Our target was a YmgB/AriR family biofilm development regulator from Pantoea piersonii: MSDKSSEMLLCTLKEKALSDEAAVRYLTIGMIVCELIRAEKPVSRKSICCKLLKRLEQTQDKEEERIYYRLFRMLFGRQ

We started from this antibody Fv: VH: EVKLVESGGGLVQPGGSLSLSCAASGFASDDVAETWVRQPPGKALEWLALIKSEENGLTTEYSASVKGRFTISRDNSQSILYLQMNALRAEDSATYYCTRNLGDLNFPLYWGQGTTLTVSS VL: DIQMTQSPASLSVSVGETVTITCRATKNIGNWLAWYQQKQGRSPQLLVYAASILRDGVPSRFSGSGSGTQFSLRINSLQSEDFGNYYCQHAYNPRITFGGGTKLEIK

Predicted complex (target, then binder):
Amino acid sequence: MSDKSSEMLLCTLKEKALSDEAAVRYLTIGMIVCELIRAEKPVSRKSICCKLLKRLEQTQDKEEERIYYRLFRMLFGRQ
Amino acid sequence: EVKLVESGGGLVQPGGSLSLSCAASGFASDDVAETWVRQPPGKALEWLALIKSEENGLTTEYSASVKGRFTISRDNSQSILYLQMNALRAEDSATYYCTRNLGDLNFPLYWGQGTTLTVSS
Amino acid sequence: DIQMTQSPASLSVSVGETVTITCRATKNIGNWLAWYQQKQGRSPQLLVYAASILRDGVPSRFSGSGSGTQFSLRINSLQSEDFGNYYCQHAYNPRITFGGGTKLEIK
Repeated sequence: MSDKSSEMLLCTLKEKALSDEAAVRYLTIGMIVCELIRAEKPVSRKSICCKLLKRLEQTQDKEEERIYYRLFRMLFGRQ
Repeated sequence: EVKLVESGGGLVQPGGSLSLSCAASGFASDDVAETWVRQPPGKALEWLALIKSEENGLTTEYSASVKGRFTISRDNSQSILYLQMNALRAEDSATYYCTRNLGDLNFPLYWGQGTTLTVSS
Repeated sequence: DIQMTQSPASLSVSVGETVTITCRATKNIGNWLAWYQQKQGRSPQLLVYAASILRDGVPSRFSGSGSGTQFSLRINSLQSEDFGNYYCQHAYNPRITFGGGTKLEIK
């Protein structure tokens, strides 16, 4: 398996996702899931939210902050 | 990280009016709901008012204790939240906190340090 | 409006003990509940949201549980920095309310 091919595909997806907010949200969730899997941690709404809140509190980019808030809404849905 | 700073508290006579403001420094998204919560000395927290994000129509909600006397508003261009308080009473004496919620979810995430209002003759 | 009944109103305990604080809602609120810690002279800080999800940086000795109308905050192996006031808060709708608070004091 070529790690370079996978990295190139991911980079291409990130570039395309920058033009579509929904795609950026999905890519962000995907990166969090990959991070959890590499750390051998469970993948759940709880663990995703923990990683997401860490990112939210560390970001200094308004567009990233907006994406993270919309991800929280998506993960919890309407109430 | 967003930092919230309330201002405008002080000493006011019963029946008076006062306007509080809450400035956000650092990165502050307009996509969040904002609230005011107060705490009388030695007492529990009491939610007062909420204003939704512009995307959600800037709609407001008020607790029964302040409805008709207090008005919440926001200026997204300056990242400032306001609370206009009229017809103040002794029981309005408290520390007032502004909050920014976890987006449009009703969980106050960021809290200011508080500003103190004393209503006495 | 939904009311939150919190108990006990106060606890006097020693470092190392395990404590449980409970909160009851007058209506089924699902998992729409948060817990806050407020140390003396400071503003409240979010500890737990959605009943059981810890805010980043909150020690694992804290855990939230419950759903519907009954909720608990458990603090295992209590540390000196854990003393202060604790509040539950329903997030079911925009008209949020807080519990009456629990004062956790060192014995």

The site was largely helical, with a hydrophobic patch (Leu53, Tyr69, Phe72, Phe76) bordered by charged residues, many of them arginines. I'll mark antibody residues HC or LC, for heavy or light chain, numbered sequentially along each; unmarked residues are the target's. Every structure and binding effect here was computed, not measured.

We began with HC D31E+L102N. HC Asp31 formed a salt bridge with Arg66, and HC Leu102 lay against Tyr69 and Phe72. Predicted binding got far worse. No reliable complex emerged; putting an amide against two aromatic rings may have hurt, but the changes weren't separated.

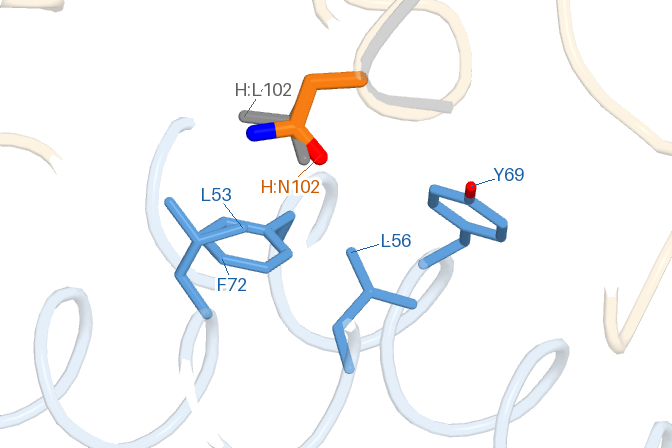
HC L102N overlaid on the earlier pose near Tyr69 and Phe72, with the old side chain gray, the new orange and target residues blue. The close-ups each come from a single predicted structure, whose polar contacts are dashed; only those that persist from model to model count as bonds in the text.

Back on the starting design, HC A28T changed a CDR-H1 alanine that grazed Lys62 and Glu65. As far as modelled binding went, it was neutral, and wasn't kept. Threonine only brushed Glu65, although HC Ser29 gained a backbone hydrogen bond there.

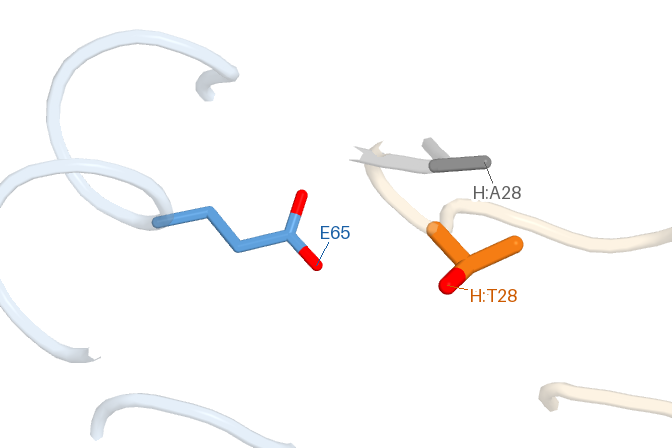
HC A28T beside Glu65.

HC G103F replaced a CDR-H3 glycine that just reached Tyr69. The computed consequence was a large loss. The complex couldn't be placed reliably; perhaps the loop needed glycine's flexibility or small size.

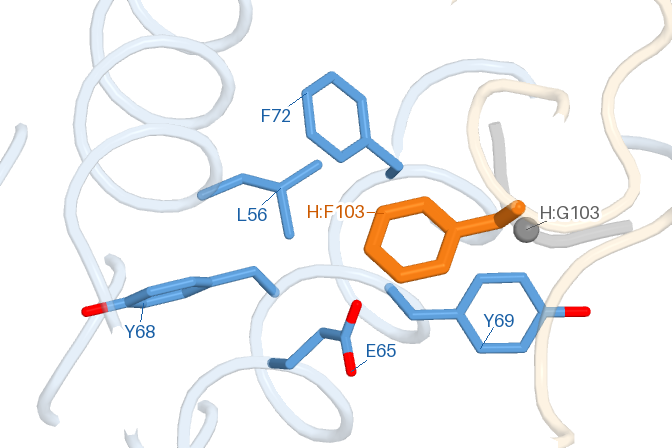
HC G103F with Tyr68, Tyr69 and Phe72.

In HC V32N+N101D, the valine had rested on Tyr69 and the asparagine had skimmed it. My read: probably no real difference in predicted affinity, so neither stayed. Both contacts persisted, and gains at Arg73 may have offset the lost bridge between HC Asp31 and Arg66.

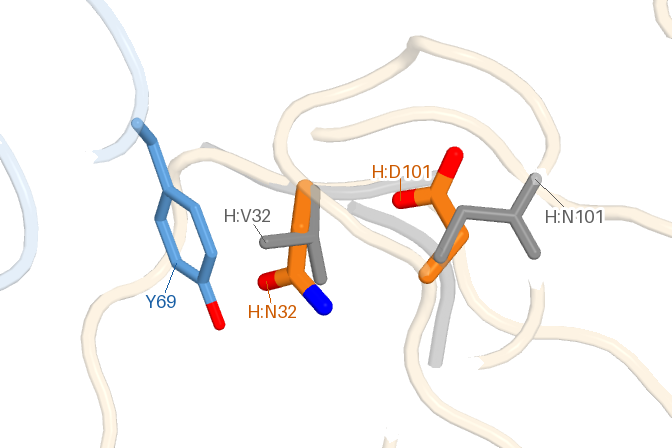
HC V32N+N101D around Tyr69.

Now, when it came to HC L105Q, at a CDR-H3 leucine covering Phe72 and Phe76, predicted binding stayed where it was. Glutamine held only Phe76, suggesting that this position's Phe72 contact was dispensable. The leucine remained.

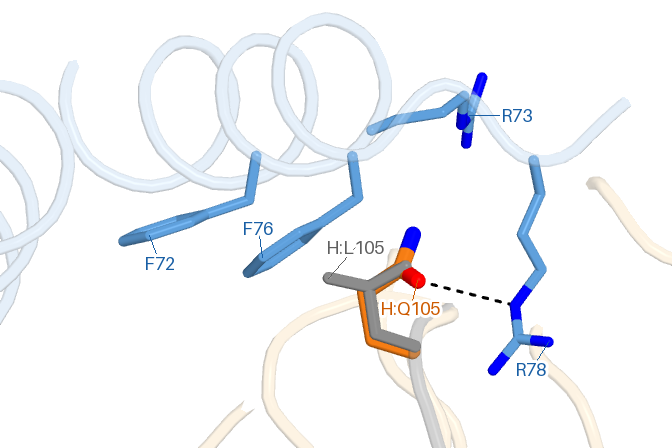
HC L105Q near Phe72 and Phe76.

The next step was LC W32L+Y49F. The CDR-L1 tryptophan touched Phe76 and Gln79; the framework tyrosine met Leu53, Phe72 and Phe76. For modelled binding, the pair was strongly beneficial, and became the best design so far. Leucine retained Phe76, and phenylalanine retained all three partners. Shedding a hydroxyl plausibly suited this greasy patch, though either change could have been responsible.

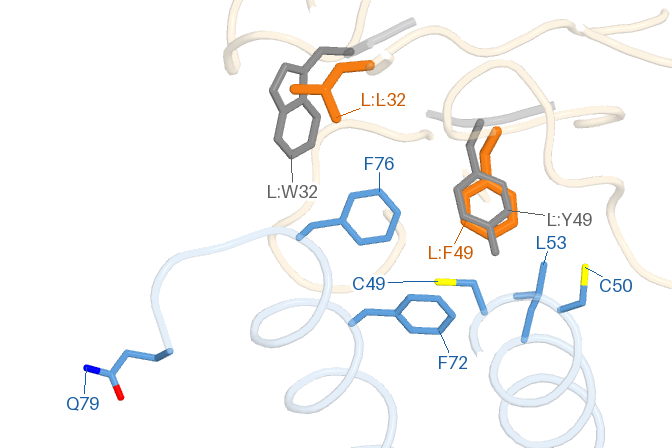
LC W32L+Y49F with Leu53, Phe72, Phe76 and Gln79.

On that background, LC N31D altered a CDR-L1 asparagine with no lasting target contact. The result was a predicted gain, and it was carried forward. Aspartate formed a salt bridge with Arg45, so complementary charge was the likely reason.

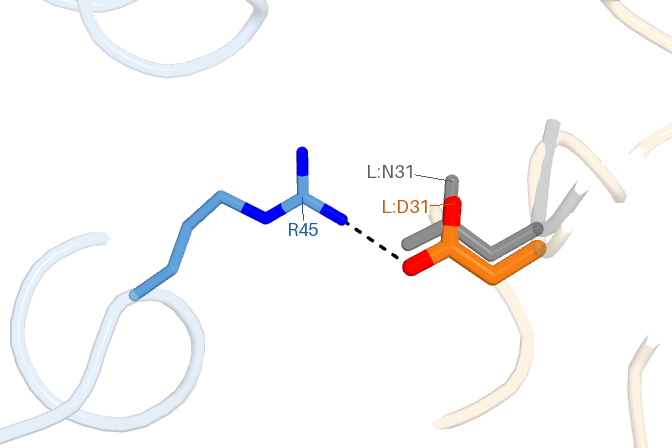
LC N31D beside Arg45.

HC V32P returned to the CDR-H1 valine on Tyr69. I read the prediction as a loss in affinity, and valine stayed. Proline still met Tyr69, but HC Phe27 left Gln60 and HC Ser29 left Tyr69, perhaps because proline reshaped this version of the loop.

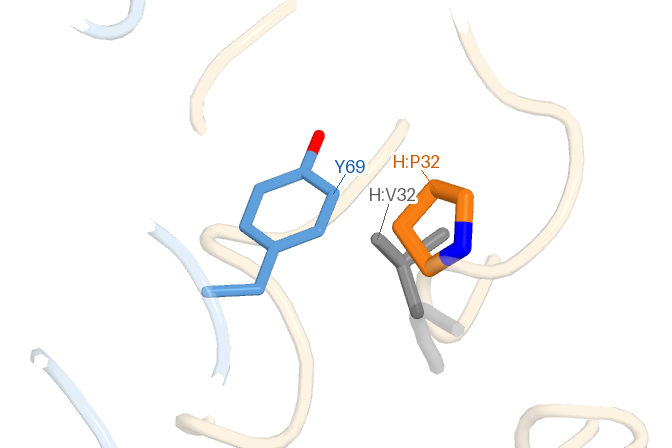
HC V32P beside Tyr69.

Then came LC F49M+Y92W. The phenylalanine spanned Cys49, Leu53, Phe72 and Phe76, while the CDR-L3 tyrosine had no regular partner. Computed binding got much worse. Tryptophan reached Arg78, but methionine held only Phe76, which LC Leu32 let go. I suspect a flexible chain covered the patch less well than a ring.

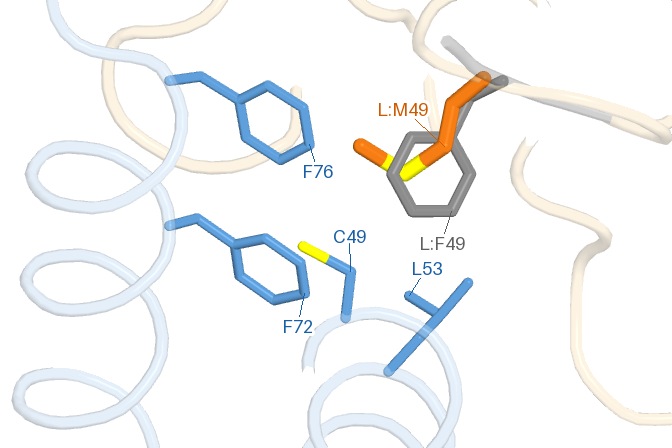
LC F49M with Cys49, Leu53, Phe72 and Phe76.

HC A28P+P108L came together with LC L32Y. The alanine had grazed Lys62, the CDR-H3 proline had no consistent contact, and the leucine sat on Phe76. For predicted binding this was neutral, and none was adopted. HC Pro28 settled against Lys62, HC Leu108 stayed unengaged, and LC Tyr32 touched Phe76 and Gln79, hydrogen-bonding to the former's backbone. HC Ser29 lost contacts, possibly cancelling those additions.

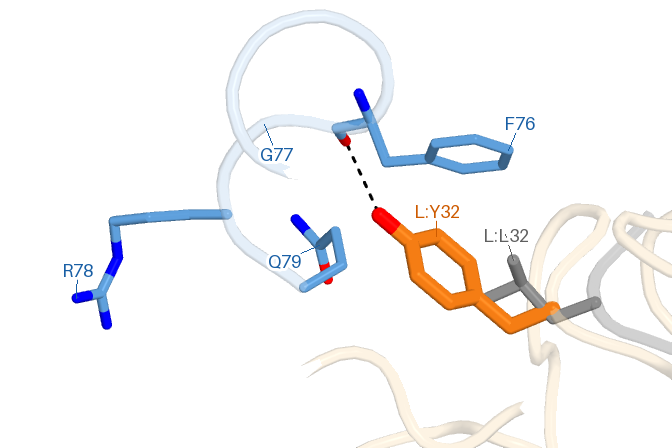
LC L32Y near Phe76 and Gln79.

LC L32Y+S52D changed that same leucine on Phe76, along with a CDR-L2 serine brushing Lys46. The modelled effect on complex formation was a loss. Tyrosine repeated its contacts, and aspartate met Lys46 with a backbone hydrogen bond. CDR-H1 lost contacts with Gln60 and Tyr69, but the local interactions didn't explain the decline.

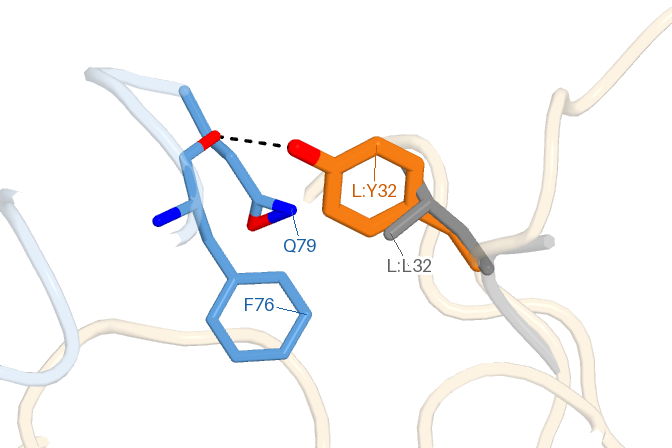
LC L32Y with Phe76 and Gln79.

HC F27H+A28T+V32P changed CDR-H1 where phenylalanine touched Gln60, alanine skimmed Lys62 and valine lay on Tyr69. My read was a gain in predicted affinity, and this became the best design so far. Histidine and proline kept their predecessors' partners, threonine hydrogen-bonded to Glu65, and HC Asp31 reached Tyr69. Remember that threonine alone had been neutral and proline alone unfavorable. The changes may have cooperated, though histidine was never tried alone.

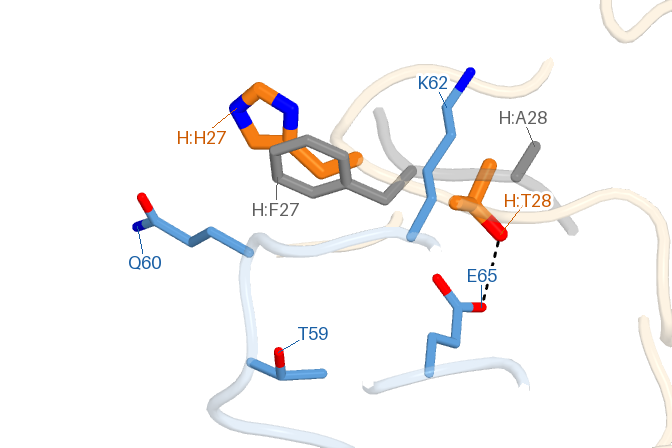
HC F27H+A28T near Gln60, Lys62 and Glu65.

From there, HC T28A plus LC L32V replaced the threonine bonded to Glu65 and the leucine on Phe76. Predicted binding got far worse. Alanine only grazed Lys62 and Glu65, and valine scarcely reached Gln79. Both shorter side chains gave up an interaction, and either loss could have mattered.

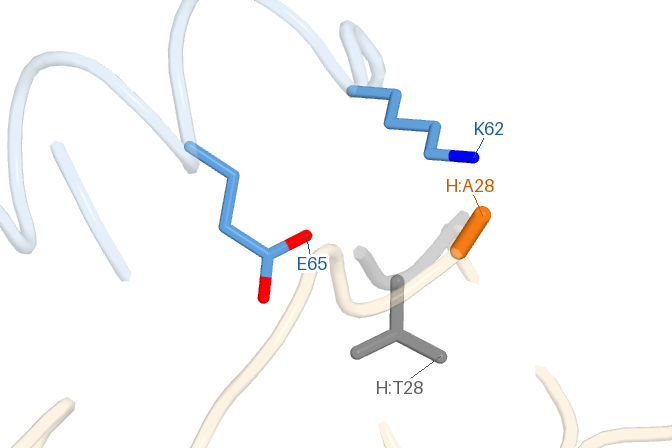
HC T28A with Lys62 and Glu65.

HC G103V revisited the glycine at the edge of Tyr69. As far as computed binding went, it was strongly detrimental. Valine pressed against Tyr69, while CDR-H1 lost interactions with Glu65, Arg66 and Arg70. As with phenylalanine, there was probably too little room.

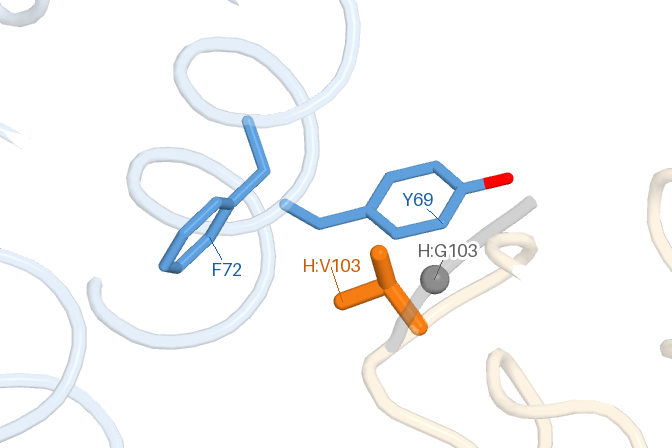
HC G103V near Tyr69 and Phe72.

HC H27N plus LC F49W+D56N changed the histidine on Gln60, the phenylalanine on the hydrophobic patch and the aspartate against Lys54. The predicted consequence was a large loss. All three kept their partners, but contacts elsewhere with Cys49, Arg70 and Phe72 disappeared. Tryptophan's bulk may have displaced its neighbors, though this step didn't isolate it.

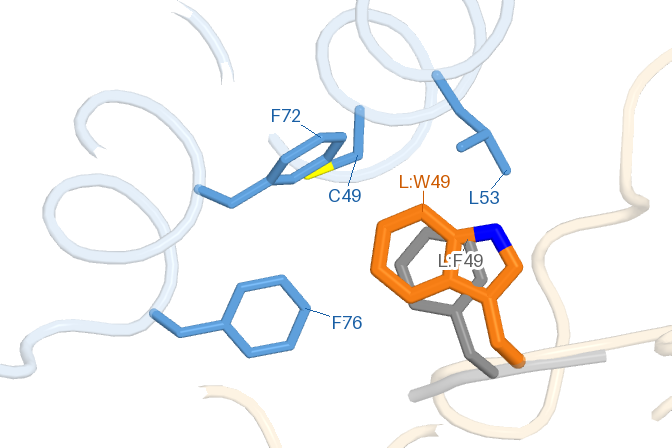
LC F49W with Cys49, Leu53, Phe72 and Phe76.

Now take HC D31N+Y110W plus LC F49M. The aspartate bridged Arg66 and Arg70, the CDR-H3 tyrosine skimmed Glu57 and Tyr69, and the phenylalanine covered the patch. I read this as a loss in predicted affinity. Tryptophan rested on Leu56 and Tyr69, but asparagine forfeited both salt bridges, and methionine dropped Cys49 and Phe72. Those losses probably outweighed the added contact.

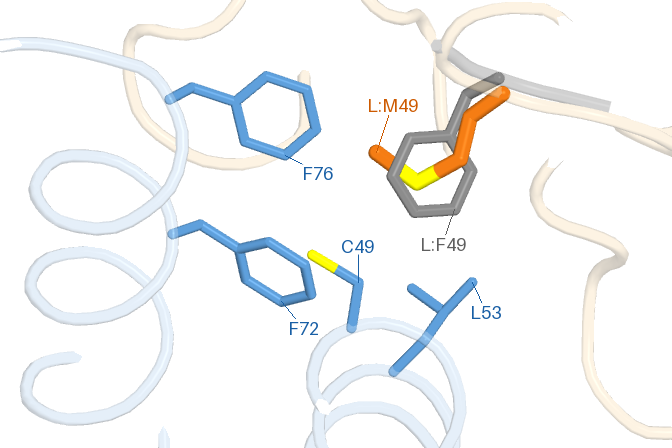
LC F49M among Cys49, Leu53, Phe72 and Phe76.

The best design overall carried HC F27H+A28T+V32P and LC N31D+W32L+Y49F. It had a confidently modelled interface and was predicted to bind far better than the start: VH: EVKLVESGGGLVQPGGSLSLSCAASGHTSDDPAETWVRQPPGKALEWLALIKSEENGLTTEYSASVKGRFTISRDNSQSILYLQMNALRAEDSATYYCTRNLGDLNFPLYWGQGTTLTVSS VL: DIQMTQSPASLSVSVGETVTITCRATKNIGDLLAWYQQKQGRSPQLLVFAASILRDGVPSRFSGSGSGTQFSLRINSLQSEDFGNYYCQHAYNPRITFGGGTKLEIK

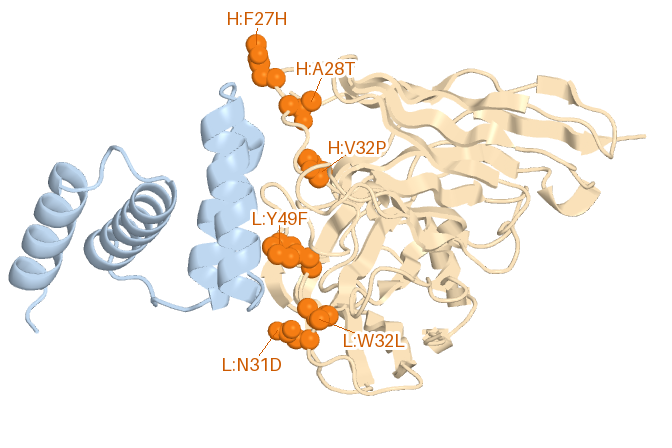
The final complex, with the target pale blue, the binder pale orange and side chains that differ from the start as orange spheres.

So what did this target want? The predictions favored a hydrophobic center: phenylalanine at LC 49 across Cys49, Leu53, Phe72 and Phe76, with LC Leu32 on Phe76 and HC Leu102 on Tyr69 and Phe72. HC 105 tolerated glutamine. Around that center they favored acids facing arginines, most clearly LC Asp31 at Arg45, alongside HC Asp31 at Arg66 and Arg70. HC Asp30, HC Glu55 and HC Asp104 also formed salt bridges, but were never varied. In CDR-H1, they favored HC His27, HC Thr28 and HC Pro32 as a set.

They argued against bulk at HC Gly103 and against HC Pro32 alone. Less certainly, since these came with other changes, they disfavored methionine or tryptophan at LC 49, valine at LC 32, asparagine at HC 102 and removing the charge at HC 31.